# Antibody Fv variants against an Imm1 family immunity protein

The target was an Imm1 family immunity protein from the Burkholderia cepacia complex.

Target sequence: MNGKDCTSVVFSTDGETVFSARGGDDNRYVAFLAIATDDTFFTLIDPDKPDGECVDLVVGEQRGSYSMRQCVARATVIQAALHFCQFGKPDPSLNWQEG

Starting Fv, with heavy (HC) and light (LC) chains each numbered sequentially: VH: EVQLVESGGDLVKPGGSLKLSCAASGFKSKFYFMSWVRQTPDKRLEWVATIDVIQNTLYYPDTVKGRFTISRDNAKNTLYLQMSSLKSEDTAMYYCTRAKYDLKLSRGTMEYWGQGTSVTVSS VL: NIMMTQSPSSLAVSAGEKVTMNCKSSQSLLDSKYNKNFLAWYQQKPGQSPKLLIYWASNRYSGVPDRFTGSGSGTDFTLTISSVQTEDLAVYYCHQNYYLDQQTFGGGTKLEIK

In silico complex, binder last:
């Protein structure tokens, strides 16, 4: 773990590709994968959540308004993180929104 | 060359609505924190809204939360501020800003500012 | 909210003099996780938009002359101009973004050149 507490996880390969997951309260996490070499971002989503609705979350000690579709469960984050650590890519069995 | 050009400022009555635009050029706005900052007639600067880069997280002070909405259209490279329930206290010059960004810090300082667009809320 | 207090509110000096202005925050702006003070200084010349001078309390932004120095940590911050030039006529604002939903500016320090 990149020195984060239990609400934040950051992984990086050579400083070019980053997986980041941050935990809010109520088992809600936000996670993304950034590929800096081609400016590509993938946000982990829960397709069962309504589109266009937002919720206020405190994430990494910052309060912000987040799309509900970006709020995923801890288990989903762990699965995405494990795949990233092994392959350096988005887990194709999970749902991602290319940003 | 980075440019930010605000438009849409007008004279409106209390309770009214107004939508400001900021046309960005020389960079892709989706990769930067962008903000609205206003300068009131007494020359005080007040931060109004910020939109984050990756997940488009929105930040507002309590004074405008629920009344103002920041958004952007990446296809048009344009930032917006939708203002409603306007009050005389909202009278100001509104600046669009782009932040110096660092992925690790998830925070940035306002390195580029537009020329501003003027909003007056008066009966 | 984090209050930002600048002093003095105005001052006038001759070209070539050293100028010091202060910014005080009601809470510490030092984030120990990153070892950074989330404090910036902006310059606004008459009729112009603000321009970034200093970020992270002490880092000069690209193109800013060496005569501008930011210092301080925690709650007390200082902007120093070692030898004031006539083009330095401006209002100087400090700004904090420690909490992104609570960003605030100081009231400004107006610098005039005699």
């Amino acid at each position: 773990m990149n020195g984060k507490d239990c609400t934040s996880v950051v992984f990086s390969t050579d400083g070019e590709t980053v997986f980041s997951a941050r935990g809010g309260d109520d088992n809600r996490y936000v996670a993304f994968l950034a590929i800096a070499t081609d400016d590509t971002f993938f946000t982990l989503i829960d397709p069962d959540k309504p589109d266009g609705e937002c919720v206020d979350l405190v994430v990494g000690e910052q309060r912000g308004s987040y799309s509900m579709r970006q709020c995923v469960a801890r288990a989903t984050v762990i699965q995405a993180a494990l795949h990233f650590c092994q392959f350096g890519k988005p887990d194709p069995s999970l749902n991602w929104q290319e940003g | 060359e980075v440019q930010l050009v605000e438009s849409g400022g007008d004279l409106v009555k209390p309770g009214g609505s107004l939508k400001l635009s900021c046309a960005a050029s020389g960079f892709k706005s989706k990769f930067y924190f962008m903000s609205w900052v206003r300068q009131t007639p007494d020359k005080r600067l007040e931060w109004v809204a910020t939109i984050d880069v990756i997940q488009n997280t929105l930040y507002y002070p309590d004074t405008v939360k629920g009344r103002f909405t920041i958004s952007r259209d990446n296809a048009k490279n344009t930032l917006y501020l939708q203002m409603s329930s306007l009050k005389s206290e909202d009278t100001a010059m509104y600046y669009c800003t782009r932040a110096k960004y660092d992925l690790k810090l998830s925070r940035g300082t306002m390195e580029y500012w537009g020329q501003g667009t003027s909003v007056t809320v008066s009966s | 909210n984090i209050m930002m207090t600048q002093s003095p509110s105005s001052l006038a000096v001759s070209a070539g003099e050293k100028v010091t202005m202060n910014c005080k925050s009601s809470q510490s702006l030092l984030d120990s996780k990153y070892n950074k003070n989330f404090l910036a200084w902006y310059q606004q010349k008459p009729g112009q938009s603000p321009k970034l001078l200093i970020y992270w309390a002490s880092n000069r932004y690209s193109g800013v002359p060496d005569r501008f120095t930011g210092s301080g940590s925690g709650t007390d911050f200082t902007l120093t101009i070692s030898s004031v030039q006539t083009e330095d006529l401006a209002v100087y604002y400090c700004h904090q973004n420690y909490y992104l939903d609570q960003q605030t500016f100081g009231g400004g320090t107006k610098l005039e050149i005699k």

All structures and binding outcomes were computational predictions of the interface, and none was tested experimentally.

## HC Y59R + LC Y99I

HC Y59R + LC Y99I was predicted to bind worse than the starting design, which served as the first reference. HC Y59, in CDR-H2, had packed against target R63 and G64, while LC Y99 only grazed target E61 and Q62. The candidate could not be placed reliably, but a new arginine beside target R63 may have caused repulsion.

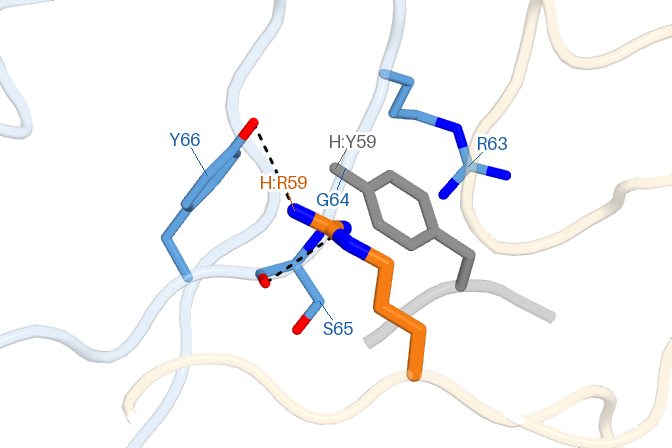
HC Y59R is shown near target R63, G64, S65 and Y66, with the old side chain gray, the new one orange and target residues blue. Each close-up shows one of several predicted models, with close polar atoms joined by dashes; some don't hold up in repeat predictions, and the text doesn't count them.

## HC Y59W + LC Y99R

With HC Y59W + LC Y99R, the Fv was predicted to bind worse. No dependable binding geometry emerged. Tryptophan kept an aromatic ring but may have been too bulky against target R63 and G64, and the charge added to CDR-L3 could also have contributed.

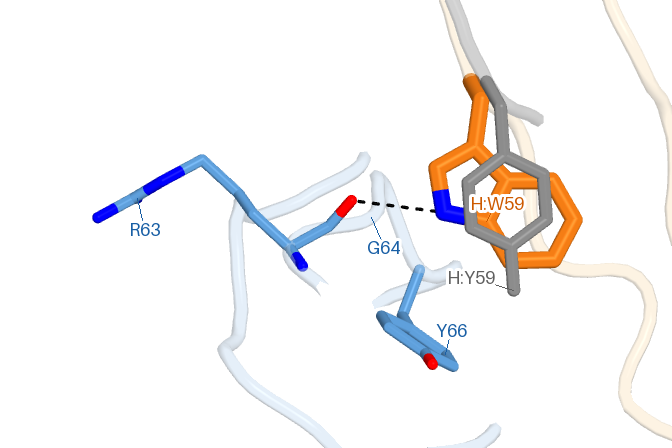
HC Y59W is shown with target R63, G64 and Y66.

## HC F31L + HC S106G

HC F31L + HC S106G was predicted to bind about as well as the reference. In CDR-H1, leucine kept the phenylalanine's contact with target D39 but lost target F41. In CDR-H3, glycine gave up a marginal contact with target R22. Neither loss appeared costly.

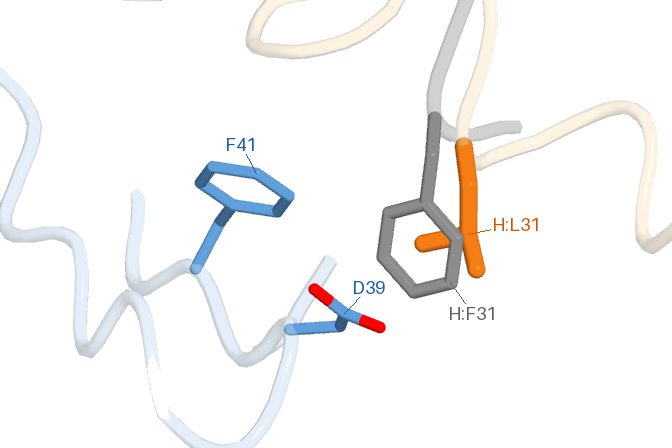
HC F31L is shown beside target D39 and F41.

## HC R107H + LC Y98F

The candidate carrying HC R107H + LC Y98F was predicted to bind worse. HC R107 had brushed target Q62, to which LC Y98 made a backbone hydrogen bond. Phenylalanine could in principle keep that bond, and the candidate's placement was uncertain, so the contacts did not explain the loss.

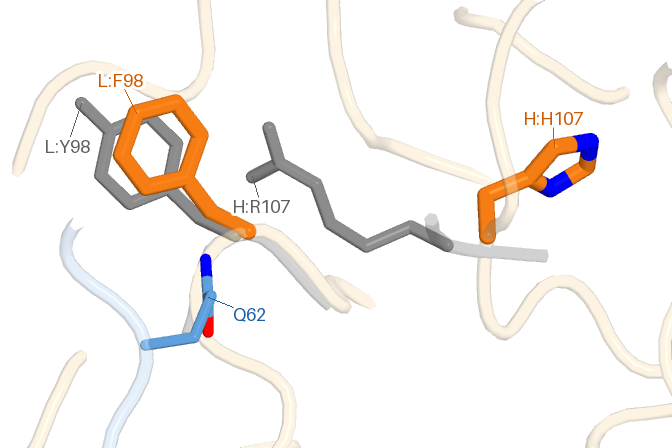
HC R107H and LC Y98F are overlaid on the reference pose near target Q62.

## HC Y59L + LC D101L

HC Y59L + LC D101L was predicted to bind worse than the reference. Both original residues had rested against target R63, and the candidate had no trustworthy pose. An aromatic ring and a carboxylate both suit an arginine neighbour, so leucines were plausibly poorer partners.

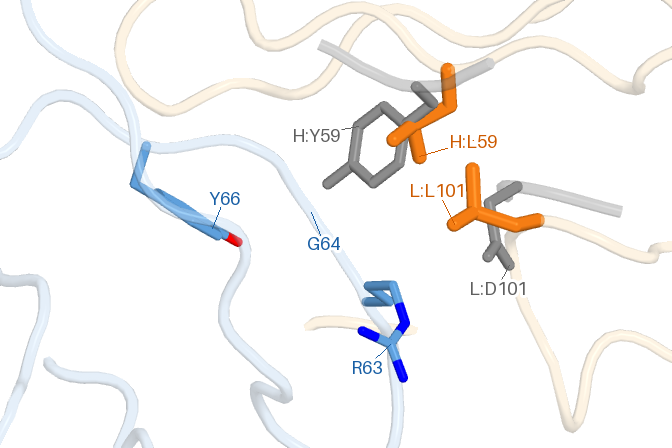
HC Y59L and LC D101L are shown with target R63, G64 and Y66.

## HC F31I + LC D31N

With HC F31I + LC D31N, the Fv was predicted to bind better, and it became the reference. HC I31 lost the phenylalanine's packing against target D39 and F41, while LC position 31, in CDR-L1, made no stable target contact before or after. The contacts left the gain unexplained.

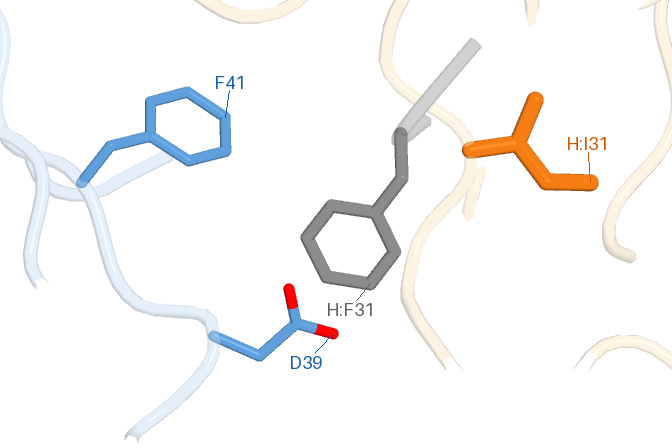
HC F31I is shown beside target D39 and F41.

## HC T57I + HC S106D

HC T57I + HC S106D was predicted to bind far better, and both changes were carried forward. In the reference, HC S106 had hydrogen-bonded to target R22, and aspartate turned this into a salt bridge. In CDR-H2, isoleucine lost the threonine's contact with target G64 but offered target Y66 a fully nonpolar surface.

Elsewhere, HC Y59 gained a hydrogen bond to target R22, HC L58 packed against target S65, and HC Y101 met target F32. Charge pairing and hydrophobic packing may both have helped, though their shares could not be separated.

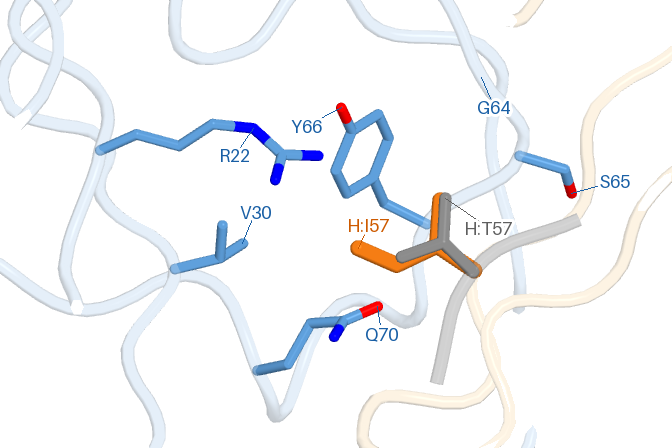
HC T57I is shown among target R22, V30, G64, S65, Y66 and Q70.

## HC S29I + HC Y59S

The HC S29I + HC Y59S candidate was predicted to bind far worse than the new reference. Its position on the target was unresolved. Isoleucine lacked the hydroxyl of HC S29, a CDR-H1 residue that had hydrogen-bonded to target D39. Serine was probably too short to replace HC Y59, which had both bonded to target R22 and covered target R63 and G64.

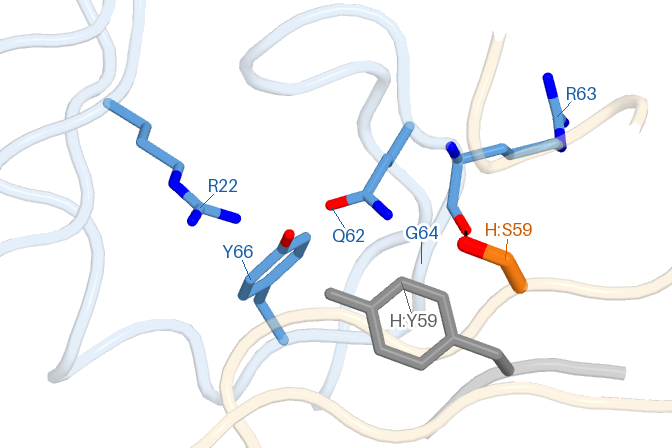
HC Y59S is shown with target R22, Q62, R63, G64 and Y66.

## HC K28H + HC Q55Y

HC K28H + HC Q55Y was predicted to bind worse. Histidine lost the lysine's faint contact with target D39. In CDR-H2, tyrosine kept the glutamine's contacts with target V30, F32 and Q70, adding a hydrogen bond to target S20 and packing against target A21 and R22.

Target R22 gained bonds to HC D52 and HC Y101 but lost its bond to HC Y59. Packing also lapsed between HC L58 and target S65, and between HC Y101 and target F32. The larger ring may have disturbed a more favorable arrangement.

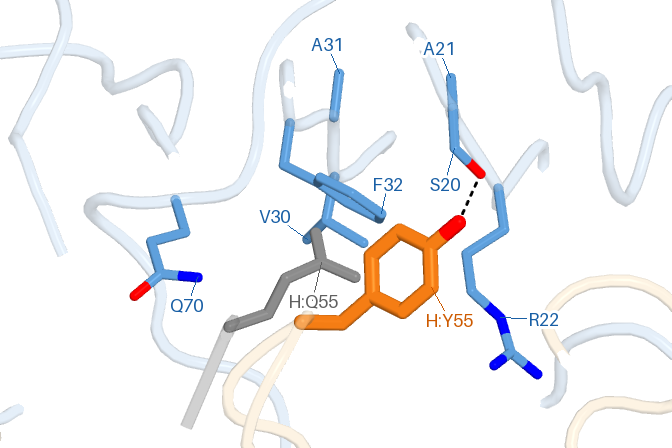
HC Q55Y is shown among target S20, A21, R22, V30, F32 and Q70.

## HC L58H + HC L103W

With HC L58H + HC L103W, the Fv was predicted to bind much worse. Histidine preserved the main-chain hydrogen bond to target S65 but not the leucine's packing there. HC L103, in CDR-H3, had covered a hydrophobic patch of target V18, F32 and A34, of which tryptophan reached only F32, suggesting a poor fit. Hydrogen bonds from HC Y59 to target R22 and from LC K33 to target S8 also disappeared.

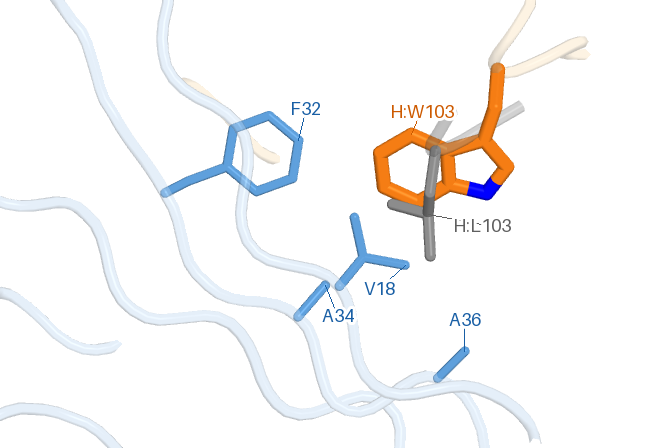
HC L103W is shown with target V18, F32, A34 and A36.

## LC L100M + LC D101I

LC L100M + LC D101I was predicted to bind far worse. These CDR-L3 positions kept their respective contacts with target Q62 and R63, although isoleucine removed a negative charge beside the arginine. The damage may have been partly indirect: target R22 exchanged its bond to HC Y59 for a salt bridge with HC D52, HC Y101 left target F32, and LC K33 lost its bond to target S8.

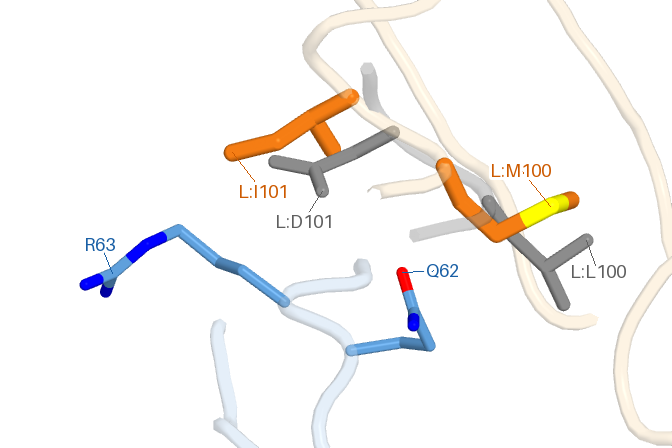
LC L100M and LC D101I are shown beside target Q62 and R63.

## HC Y59W + LC D101E

The candidate with HC Y59W + LC D101E was predicted to bind far worse. Tryptophan stayed against target G64 but lost the tyrosine's hydrogen bond to target R22 and its packing against target R63. Glutamate kept its charge and its contact with target R63, adding a bond to that residue's backbone. New bonds from HC Q55 to target R22 and A31 apparently did not offset the losses, which included LC bonds to target S8.

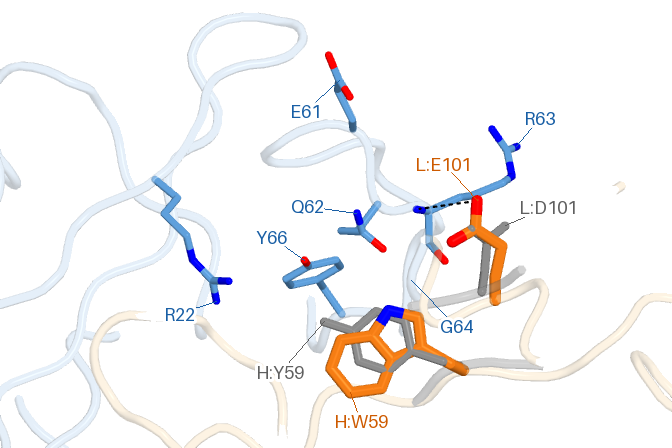
HC Y59W and LC D101E are shown with target R22, E61, Q62, R63, G64 and Y66.

## HC M34E + HC I54P

HC M34E + HC I54P was predicted to bind far better and became the reference. HC position 34, in CDR-H1, had no lasting target contact as either residue. Proline kept the isoleucine's packing against target F41 but lost target F32. HC Q55 shifted from target F32 to F41, HC I31 gained target D39, and HC I57 reached target Q70, while LC Y34 lost a bond to target S8.

Proline may have stiffened CDR-H2 in a favorable shape, but an indirect effect of the glutamate could not be excluded.

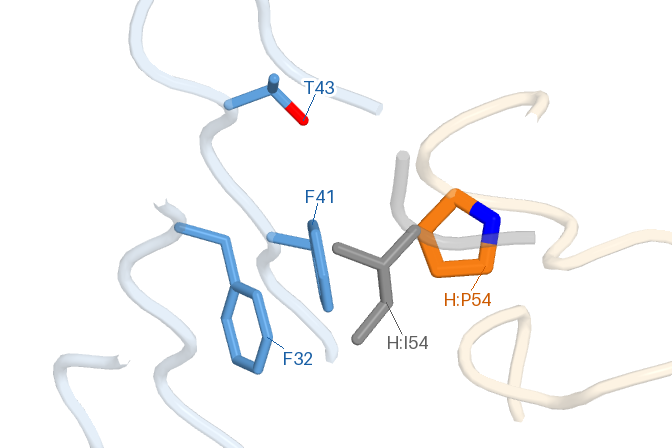
HC I54P is shown near target F32, F41 and T43.

## HC P54S + HC Y59L

Against this reference, HC P54S + HC Y59L was predicted to bind far worse. Serine still touched target F41 but lacked proline's rigidity. Leucine could not form the tyrosine's hydrogen bond to target R22 and only skimmed target Q62, R63 and G64. Although LC D101 gained contacts, HC Y101 and HC L103 both left target F41, and HC I57 left target Q70, suggesting a wider loosening.

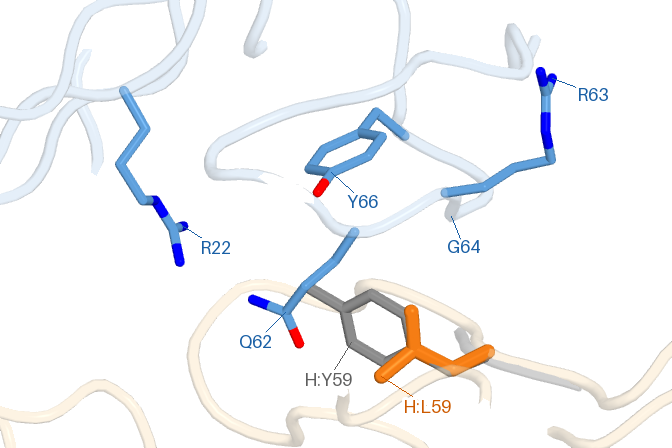
HC Y59L is shown with target R22, Q62, R63, G64 and Y66.

## HC I57R + LC Y98K

With HC I57R + LC Y98K, the Fv was predicted to bind much worse. Arginine kept the isoleucine's contact with target Y66 but lost target Q70, while lysine retained the backbone bond to target Q62. HC Y59 lost its bond to target R22. Added positive charge may have been unwelcome on a surface bearing target R22 and R63.

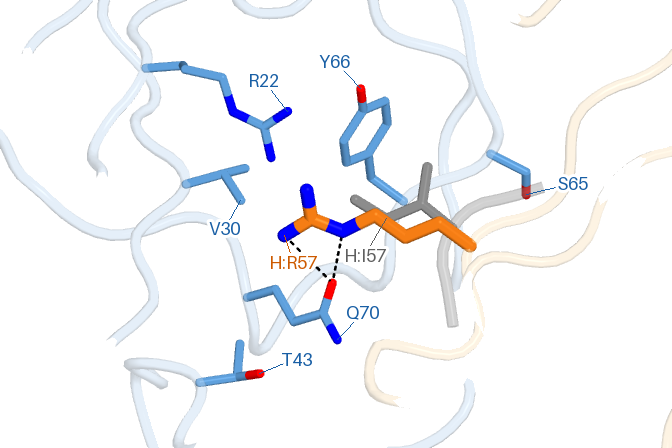
HC I57R is shown among target R22, V30, T43, S65, Y66 and Q70.

## HC I31F + HC R107K

HC I31F + HC R107K was predicted to bind worse. The restored phenylalanine extended beyond target D39 and F41 to A34, I35, A36 and T40, while lysine, like arginine, scarcely reached target Q62. The broader contact did not explain the decline, although the result agreed with the earlier gain from the candidate containing HC F31I.

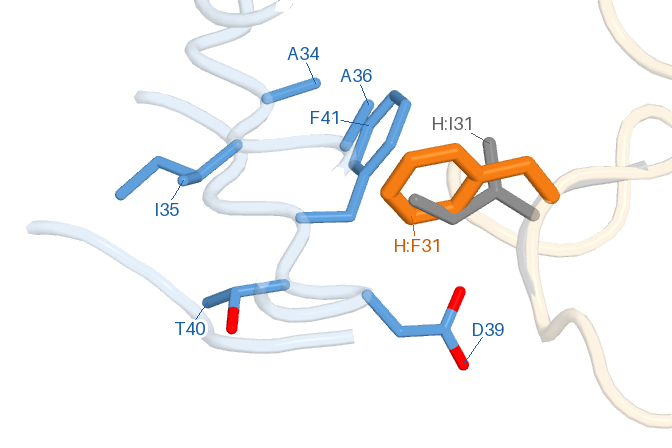
HC I31F is shown with target A34, I35, A36, D39, T40 and F41.

## HC K104L + LC K33G

The HC K104L + LC K33G candidate was predicted to bind much like the reference and was not retained. In CDR-H3, leucine traded the lysine's contact with target V10 for target G15 and V18. In CDR-L1, glycine gave up a hydrogen bond to target S8. Either these contacts mattered little or the effects cancelled.

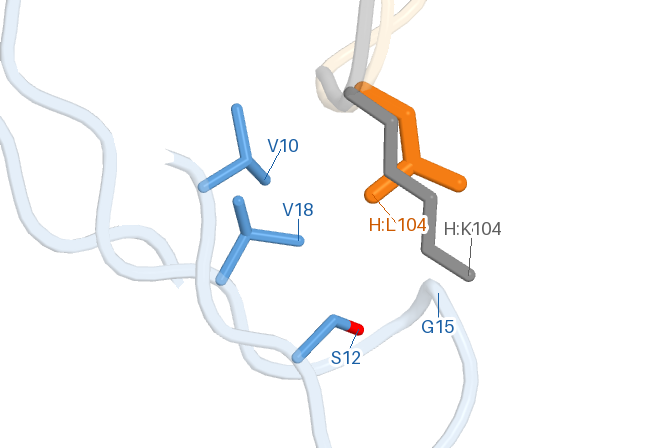
HC K104L is shown near target V10, S12, G15 and V18.

## HC F31I + HC M34E + HC I54P + HC T57I + HC S106D + LC D31N

The best design combined these changes and was predicted to bind far better than the starting Fv, with a confidently modelled interface.

Final sequence: VH: EVQLVESGGDLVKPGGSLKLSCAASGFKSKIYFESWVRQTPDKRLEWVATIDVPQNILYYPDTVKGRFTISRDNAKNTLYLQMSSLKSEDTAMYYCTRAKYDLKLDRGTMEYWGQGTSVTVSS VL: NIMMTQSPSSLAVSAGEKVTMNCKSSQSLLNSKYNKNFLAWYQQKPGQSPKLLIYWASNRYSGVPDRFTGSGSGTDFTLTISSVQTEDLAVYYCHQNYYLDQQTFGGGTKLEIK

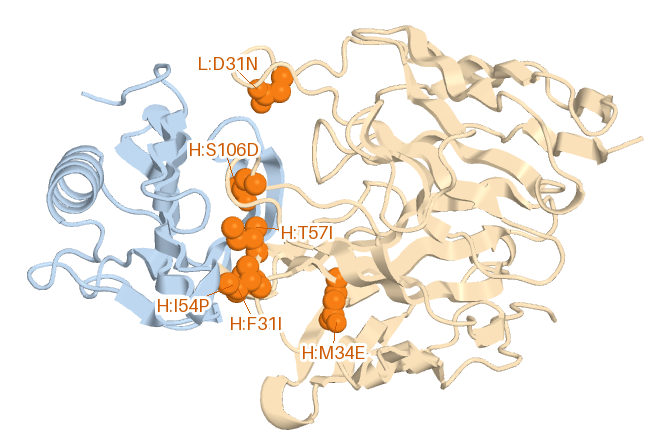
The whole final complex is shown with the target pale blue, the binder pale orange and side chains differing from the start as orange spheres.

## What the predictions favored

Because changes came in pairs, preferences at single positions remained inferences. The predictions favored aspartate at HC 106 and tyrosine at HC 59, both engaging target R22. Tyrosine also covered target R63 and G64, and every candidate replacing it was predicted to bind worse.

CDR-H2 carried much of the remaining interface, with proline favored at HC 54 against target F41, glutamine at HC 55, isoleucine at HC 57 against target Y66 and Q70, and leucine at HC 58, whose backbone paired with target S65. The predictions also favored aliphatic side chains at HC 31 and HC 103 around target F41, a small hydrogen-bonding residue at HC 29 by target D39, and a CDR-L3 offering backbone bonds to target Q62 and aspartate at LC 101 beside target R63.

They argued against larger aromatic rings at HC 31, 55, 59 and 103, against added positive charge near the target's arginines, and against gaining contacts at the expense of the bond between HC Y59 and target R22.